# A nanobody against the acidic, methionine-rich face of an acyl carrier protein

The chemical problem at this site was one of mixed character: exposed methionines, leucines and a valine lay among carboxylates, and a binder had to cover the greasy side chains while accommodating the charges beside them. The target was an acyl carrier protein from an unclassified Candidatus Omnitrophota bacterium. Every structure and every verdict on binding here came from a prediction of the interface, and nothing was measured.

Target sequence: MAAIKTENLEKELRSLIAEIIEVEEEKITLDASFVEDLGMDSMMALEILAAIEKKYKLRVPEEHLTKITNLKQVLNTTKEFLGKK

Starting nanobody: QVQLVESGGGSVQAGGSLRLSCAASGKLSDIQTYGWFRQAPGKEREGVAALRADSGGTYYADSVKGRFTVSLDNAKNTVYLQMNSLKPEDTALYYCAALGFGKDSSGEDFLKVYWGQGTQVTVSA

Predicted starting complex, target first:
């Protein structure tokens, strides 16, 4: 069931985000700001959302782009939409 | 502070082409990305294509890759979406968007999105 994979969700999201932002995974802590601390721009935010939708077969409405700001927010948003599948 | 005006929508037969335009004005210095989104009847708005304002780097949704091309004319501050090999499934209201980051009232980062009013594309079988 999809719920079993949520235990690894943080690790998977950290790796995905690190690849798109082009930073070391170690810099992506739960509260590190993608914009201020890691240099993310708005295209990367779109890329992260799209990658999450593709990887987890989700639809995440674009109003949730505002939440692509740190790993904690991305994790919580992804959990929310996985729970709705 | 940022205004976006789309044009170029219309009706075409399947297999046809259209080019959408989005004229941007106002305080554009904060804008990092221009994007095209679309909303078909009864569906949520979805991303179609995007372009980095500074580098010209692009992104495309899988459903439009190879058929649509996004571009920017910096001199005119106009974003284009060239749509080729159109299908009935491409029928939607197409929106131009401009994206950048701001701070909310709590000082936290948020993605700022400006929208145009949309231009209708209708593709008949």

Residues are numbered sequentially along each chain, with no antibody scheme applied. At each step a script made one or two swaps in the template, the best design up to that point.

In the starting model, the nanobody's CDR1 and CDR2 met the target's D41, S42 and M43. CDR3 reached from the target's V35 and E36 across to L46 and L65, while framework residues paired with the target's K54 and E62.

## CDR3 and the surface around the target's D41

The first step, S106Y+V113I in CDR3, was predicted to be neutral. Neither serine nor tyrosine at 106 held a lasting contact with the target. The extra carbon of I113 reached the target's L65, which valine had not, but this added hydrophobic contact brought no evident gain, and neither swap was kept.

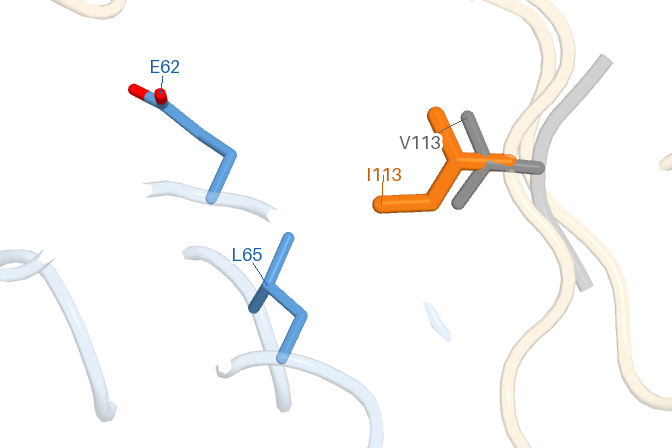
V113I near the target's E62 and L65, with the old side chain gray, the new one orange and target residues blue, as in the other close-ups. Here and below, any dashes link polar atoms that lie close in one sampled model; some don't hold up in repeat predictions, and the text doesn't count them.

With F101Q, computed binding went down sharply. The phenyl ring of this CDR3 residue had rested against the target's V35, M40, D41 and S42, and the glutamine variant could not be placed reliably. A flexible, polar amide was probably a poor substitute for a broad nonpolar face next to valine and methionine.

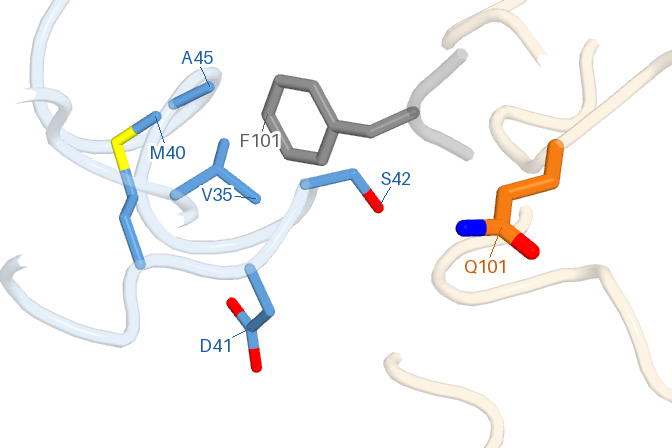
F101Q laid onto the template's pose, with the target's V35, M40, D41, S42 and A45.

R52K+T58S, in CDR2, left the nanobody much less likely to bind, by the model. R52 had formed a salt bridge with the target's D41 while lying against M43, whereas T58 had only grazed M43. The variant had no dependable binding mode. Lysine preserved the charge but lacked arginine's reach and flat, multiply hydrogen-bonding tip, a plausible cause, although the two swaps were not separated.

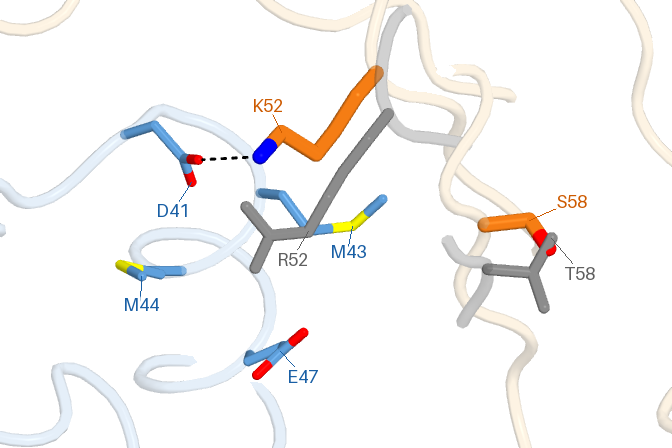
R52K+T58S with the target's D41, M43, M44 and E47.

The CDR3 pair G100D+K103R was predicted to be strongly deleterious. G100 had just brushed the target's S42, and K103 had been salt-bridged to the target's E36; where the new residues would sit was uncertain. Arginine could in principle have kept that bridge, so I suspected the aspartate, which put bulk and negative charge near an acidic surface.

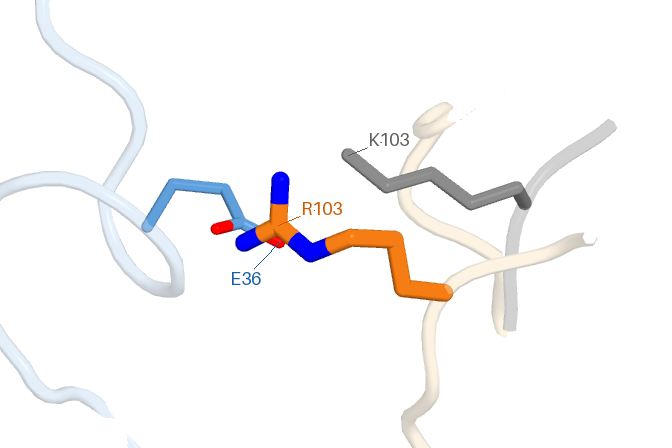
K103R laid onto the template's pose, beside the target's E36.

Q32H+R52V also sent computed binding far down. In CDR1, Q32 had lain against the target's D41 and S42, hydrogen-bonding to both the side chain and backbone of the serine. The variant yielded no trustworthy complex. Valine could not replace R52's salt bridge, and a rigid imidazole may have missed the glutamine's hydrogen bonds, so either loss could have been responsible.

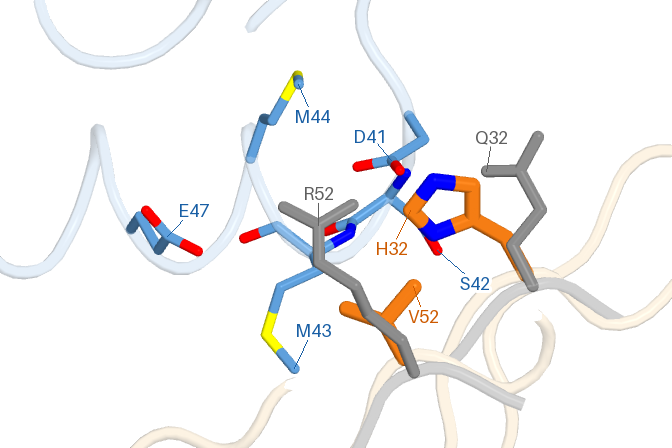
Q32H+R52V laid onto the template's pose, with the target's D41, S42, M43, M44 and E47.

By the model, F101V was far less likely to bind. No convincing pose emerged, even though the side chain was still hydrophobic. Presumably a short, branched residue could not span the target's surface from V35 to S42 as the ring had, which suggested that size and shape mattered along with nonpolar character.

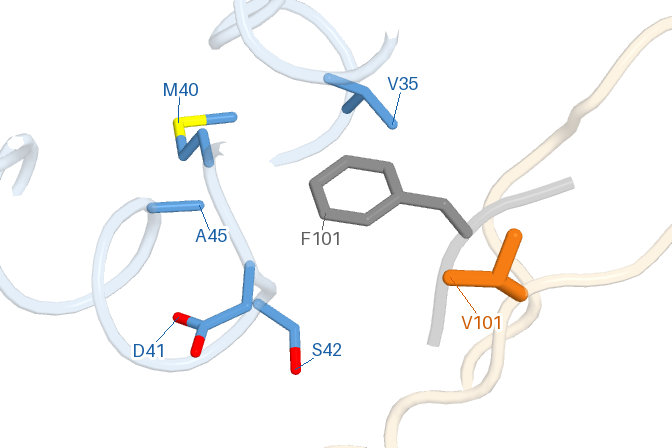
F101V laid onto the template's pose, with the target's V35, M40, D41, S42 and A45.

L99N was predicted to be highly deleterious as well. This CDR3 leucine had made a leucine-to-leucine contact with the target's L46, and with asparagine the model could not settle on a complex. The likely explanation was that an amide would give up its water there without finding a polar partner on L46. The starting sequence remained the template.

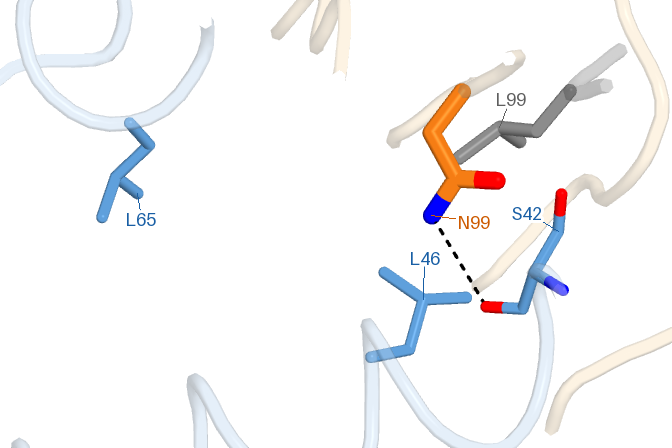
L99N with the target's S42, L46 and L65.

## The rim of CDR2 and the contacts beside it

Computed binding went up with D54K, in CDR2. Neither the old aspartate nor the new lysine touched the target consistently, so direct contacts did not explain the gain. Reversing a charge may have made the nanobody a better electrostatic match for this acidic protein. The variant became the template.

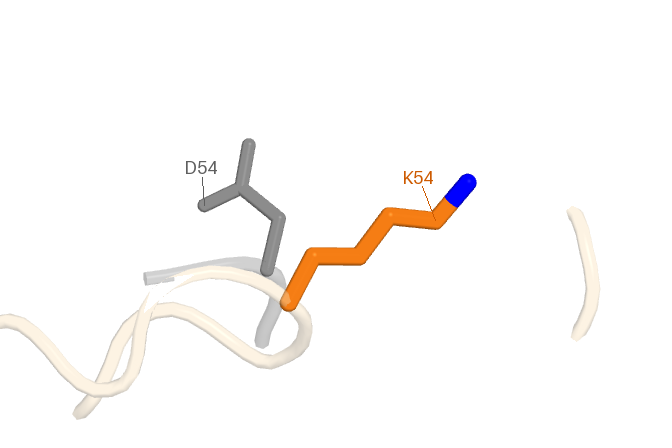
D54K, with no target residue close enough to be drawn.

L51M+D109T left computed binding about where it was. Leucine and methionine at CDR2 position 51 both only skimmed the target's M43. In CDR3, D109 had touched the target's V35 and E36, placing two carboxylates close together; threonine kept the V35 contact and hydrogen-bonded to E36. The tidier local chemistry gave the pair no clear advantage, and it was not carried forward.

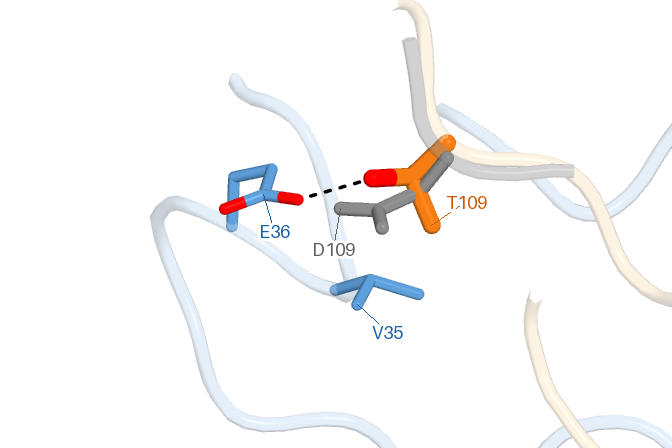
D109T with the target's V35 and E36.

The next step, G100L+F101L, made the design much less likely to bind, by the model. It removed the ring that had covered the target's V35 and M40 through S42, and added bulk where glycine had narrowly met S42. The variant's placement was unreliable. Crowding at 100 and poorer coverage at 101 were both reasonable explanations.

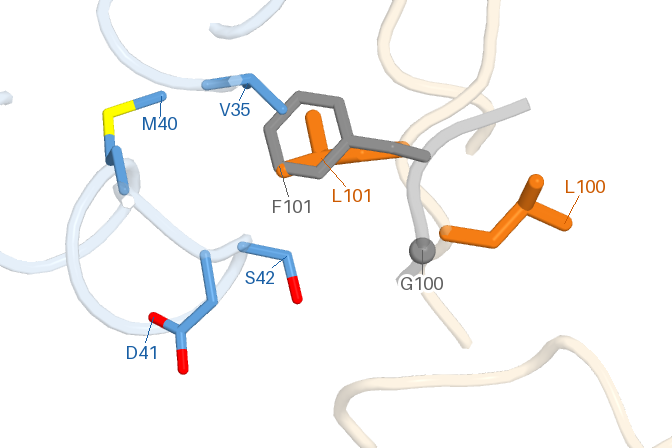
G100L+F101L with the target's V35, M40, D41 and S42.

For T33S+R52F, the prediction was again strongly deleterious. T33, in CDR1, had hydrogen-bonded to the target's S42 and to the backbone of M43, while also leaning on M43. In this template R52 bridged both D41 and E47 of the target. No credible pose survived. Serine retained a hydroxyl but lost a methyl, and phenylalanine offered the carboxylates no countercharge, perhaps the heavier cost.

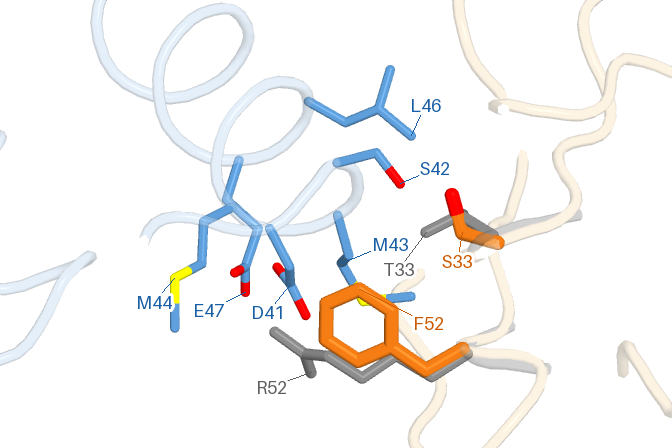
T33S+R52F laid onto the template's pose, with the target's D41, S42, M43, M44, L46 and E47.

S55T+G102K was predicted to be beneficial. Neither position, 55 in CDR2 or 102 in CDR3, engaged the target persistently before or after, and elsewhere the nanobody's D109 stopped pressing against the target's E36, though their like charges stayed close. Added positive charge or a subtly altered loop might have helped, but the contacts gave no firm explanation. Both swaps entered the template.

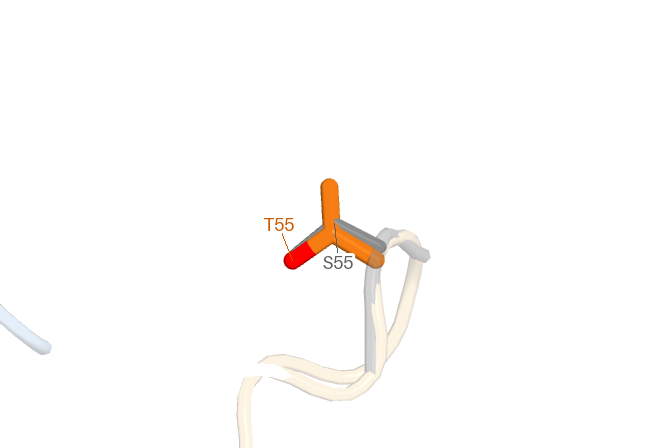
S55T, with no target residue near enough to be drawn.

## The target's M43 helix and the V35–E36 edge

With A50T+Y59L in CDR2, computed binding fell steeply. The nanobody's Y59 had stretched across the target's M43, E47 and A50, and the nanobody's own A50 had sat just within reach of the target's M43 and L46. The model could not dock the variant with any assurance. Leucine may have covered too little of the helix, or threonine may have crowded a tight space.

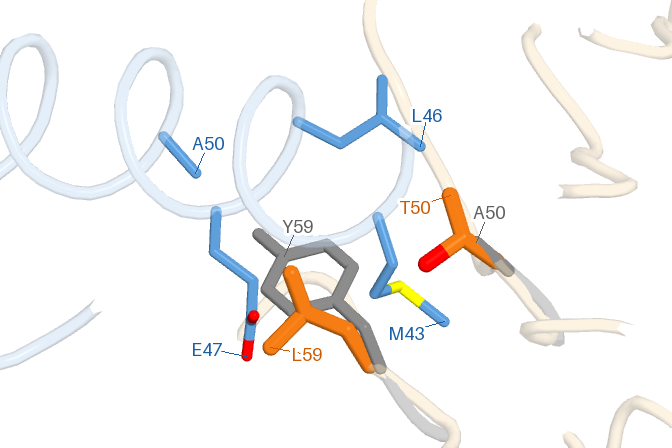
A50T+Y59L laid onto the template's pose, with the target's M43, L46, E47 and A50.

F101G+D109S was far less likely to bind, by the model. Glycine retained none of the ring's contacts. S109 traded the aspartate's V35 contact and charge repulsion for a hydrogen bond to the target's E36, and the nanobody's L99 gained contact with the target's S42. Given the earlier single swaps at 101, the missing ring was the probable cause.

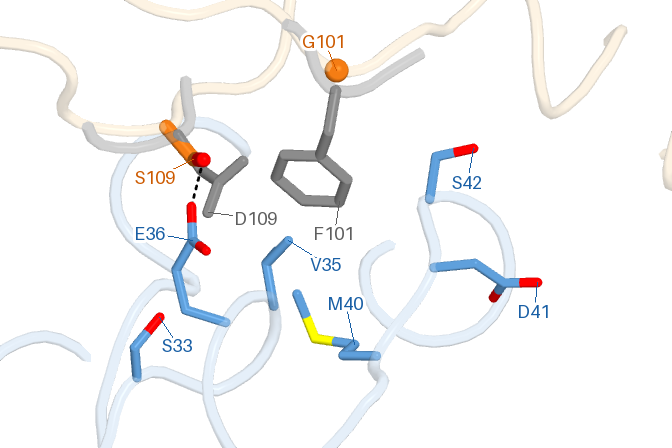
F101G+D109S with the target's S33, V35, E36, M40, D41 and S42.

Q32E+D109P raised computed binding. E32 kept both of the glutamine's hydrogen bonds to the target's S42 but no longer lay against D41. P109 fitted against the target's V35 and E36 without the aspartate's repelling charge, and may also have stiffened CDR3. Neither swap was tested alone, so the credit belonged to the pair, which was carried into the template.

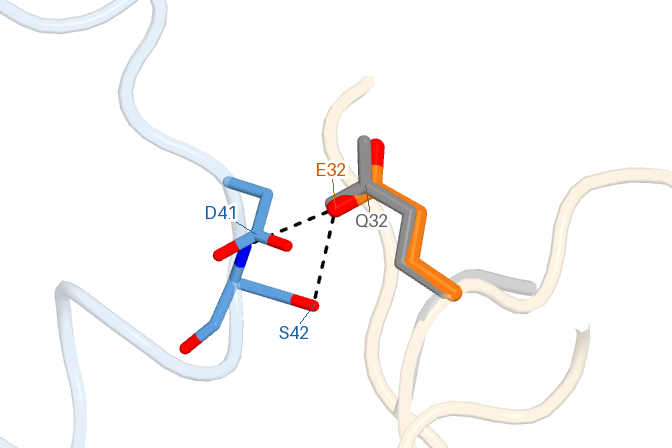
Q32E with the target's D41 and S42.

L99E+P109V was predicted to be severely deleterious. E99 still touched the target's L46, now setting a charge against a hydrocarbon. The pose shifted: V109 left the target's V35 and E36 for backbone hydrogen bonds with I68 and T69, and neighbouring CDR3 residues found new partners too. Meanwhile, the nanobody's T33 lost its bond to the target's M43 backbone, and Y59 came off the target's E47. The new contacts apparently could not make up for the disruption, whichever swap caused it.

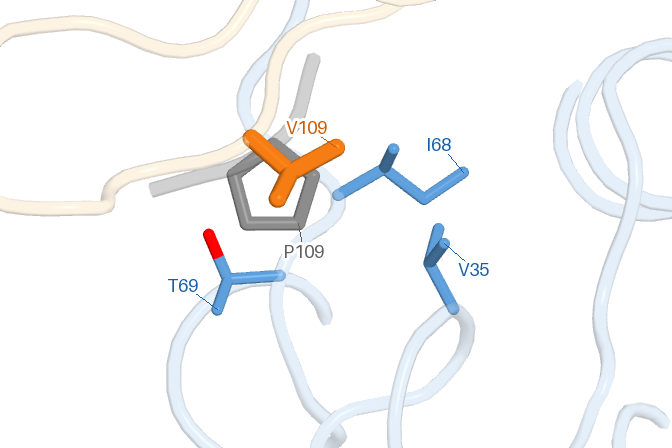
P109V, with the old binder laid onto the new pose, beside the target's V35, I68 and T69.

G57N+G107R made no appreciable difference to computed binding. CDR2 position 57 stayed at the fringe of the target's M43, while in CDR3 the arginine lost glycine's glancing contact with the target's E36 and formed no salt bridge. Other contacts were reshuffled, with the nanobody's Y59 moving from the target's M43 and E47 toward A50. Extra positive charge was evidently no guarantee of improvement, and the template stood.

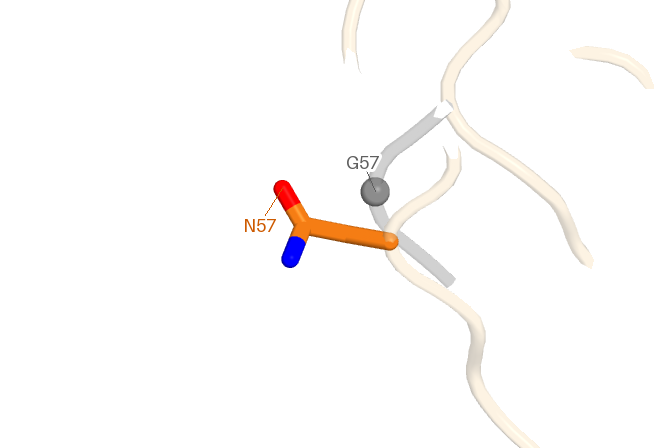
G57N, with no target residue within drawing range.

## The interface as a whole

The best design carried Q32E+D54K+S55T+G102K+D109P. By the model it was far more likely to bind than the starting nanobody, although its predicted interface was only moderately confident.

Final sequence: QVQLVESGGGSVQAGGSLRLSCAASGKLSDIETYGWFRQAPGKEREGVAALRAKTGGTYYADSVKGRFTVSLDNAKNTVYLQMNSLKPEDTALYYCAALGFKKDSSGEPFLKVYWGQGTQVTVSA

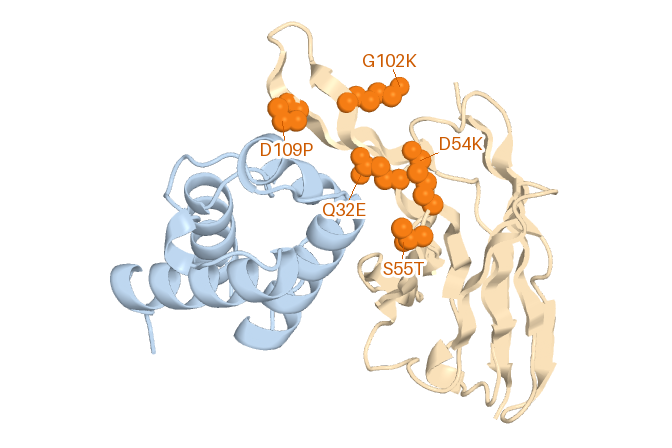
The final complex, with the target pale blue, the nanobody pale orange and the side chains that differ from the start as orange spheres.

The predictions favored a large aromatic ring at nanobody position 101, over the target's V35 and M40 through S42, and a nonpolar leucine at 99, against the target's L46. Single swaps supported both. Paired swaps suggested keeping R52 for the target's D41, T33 for S42 and M43, Y59 along M43 and E47, and a side chain at 32, glutamine or glutamate, able to hydrogen-bond to S42.

Around that core, the favored design set an uncharged proline at 109 against the target's V35 and E36 and carried lysines at 54 and 102, away from direct contact. It also retained salt bridges from its K103, R45, E46 and D62 to the target's E36, E62, R59 and K54, respectively, though none was tested in isolation. The predictions argued against shrinking the ring at 101 or putting polar groups at 99 and, less directly, against replacing R52 or adding bulk at G100.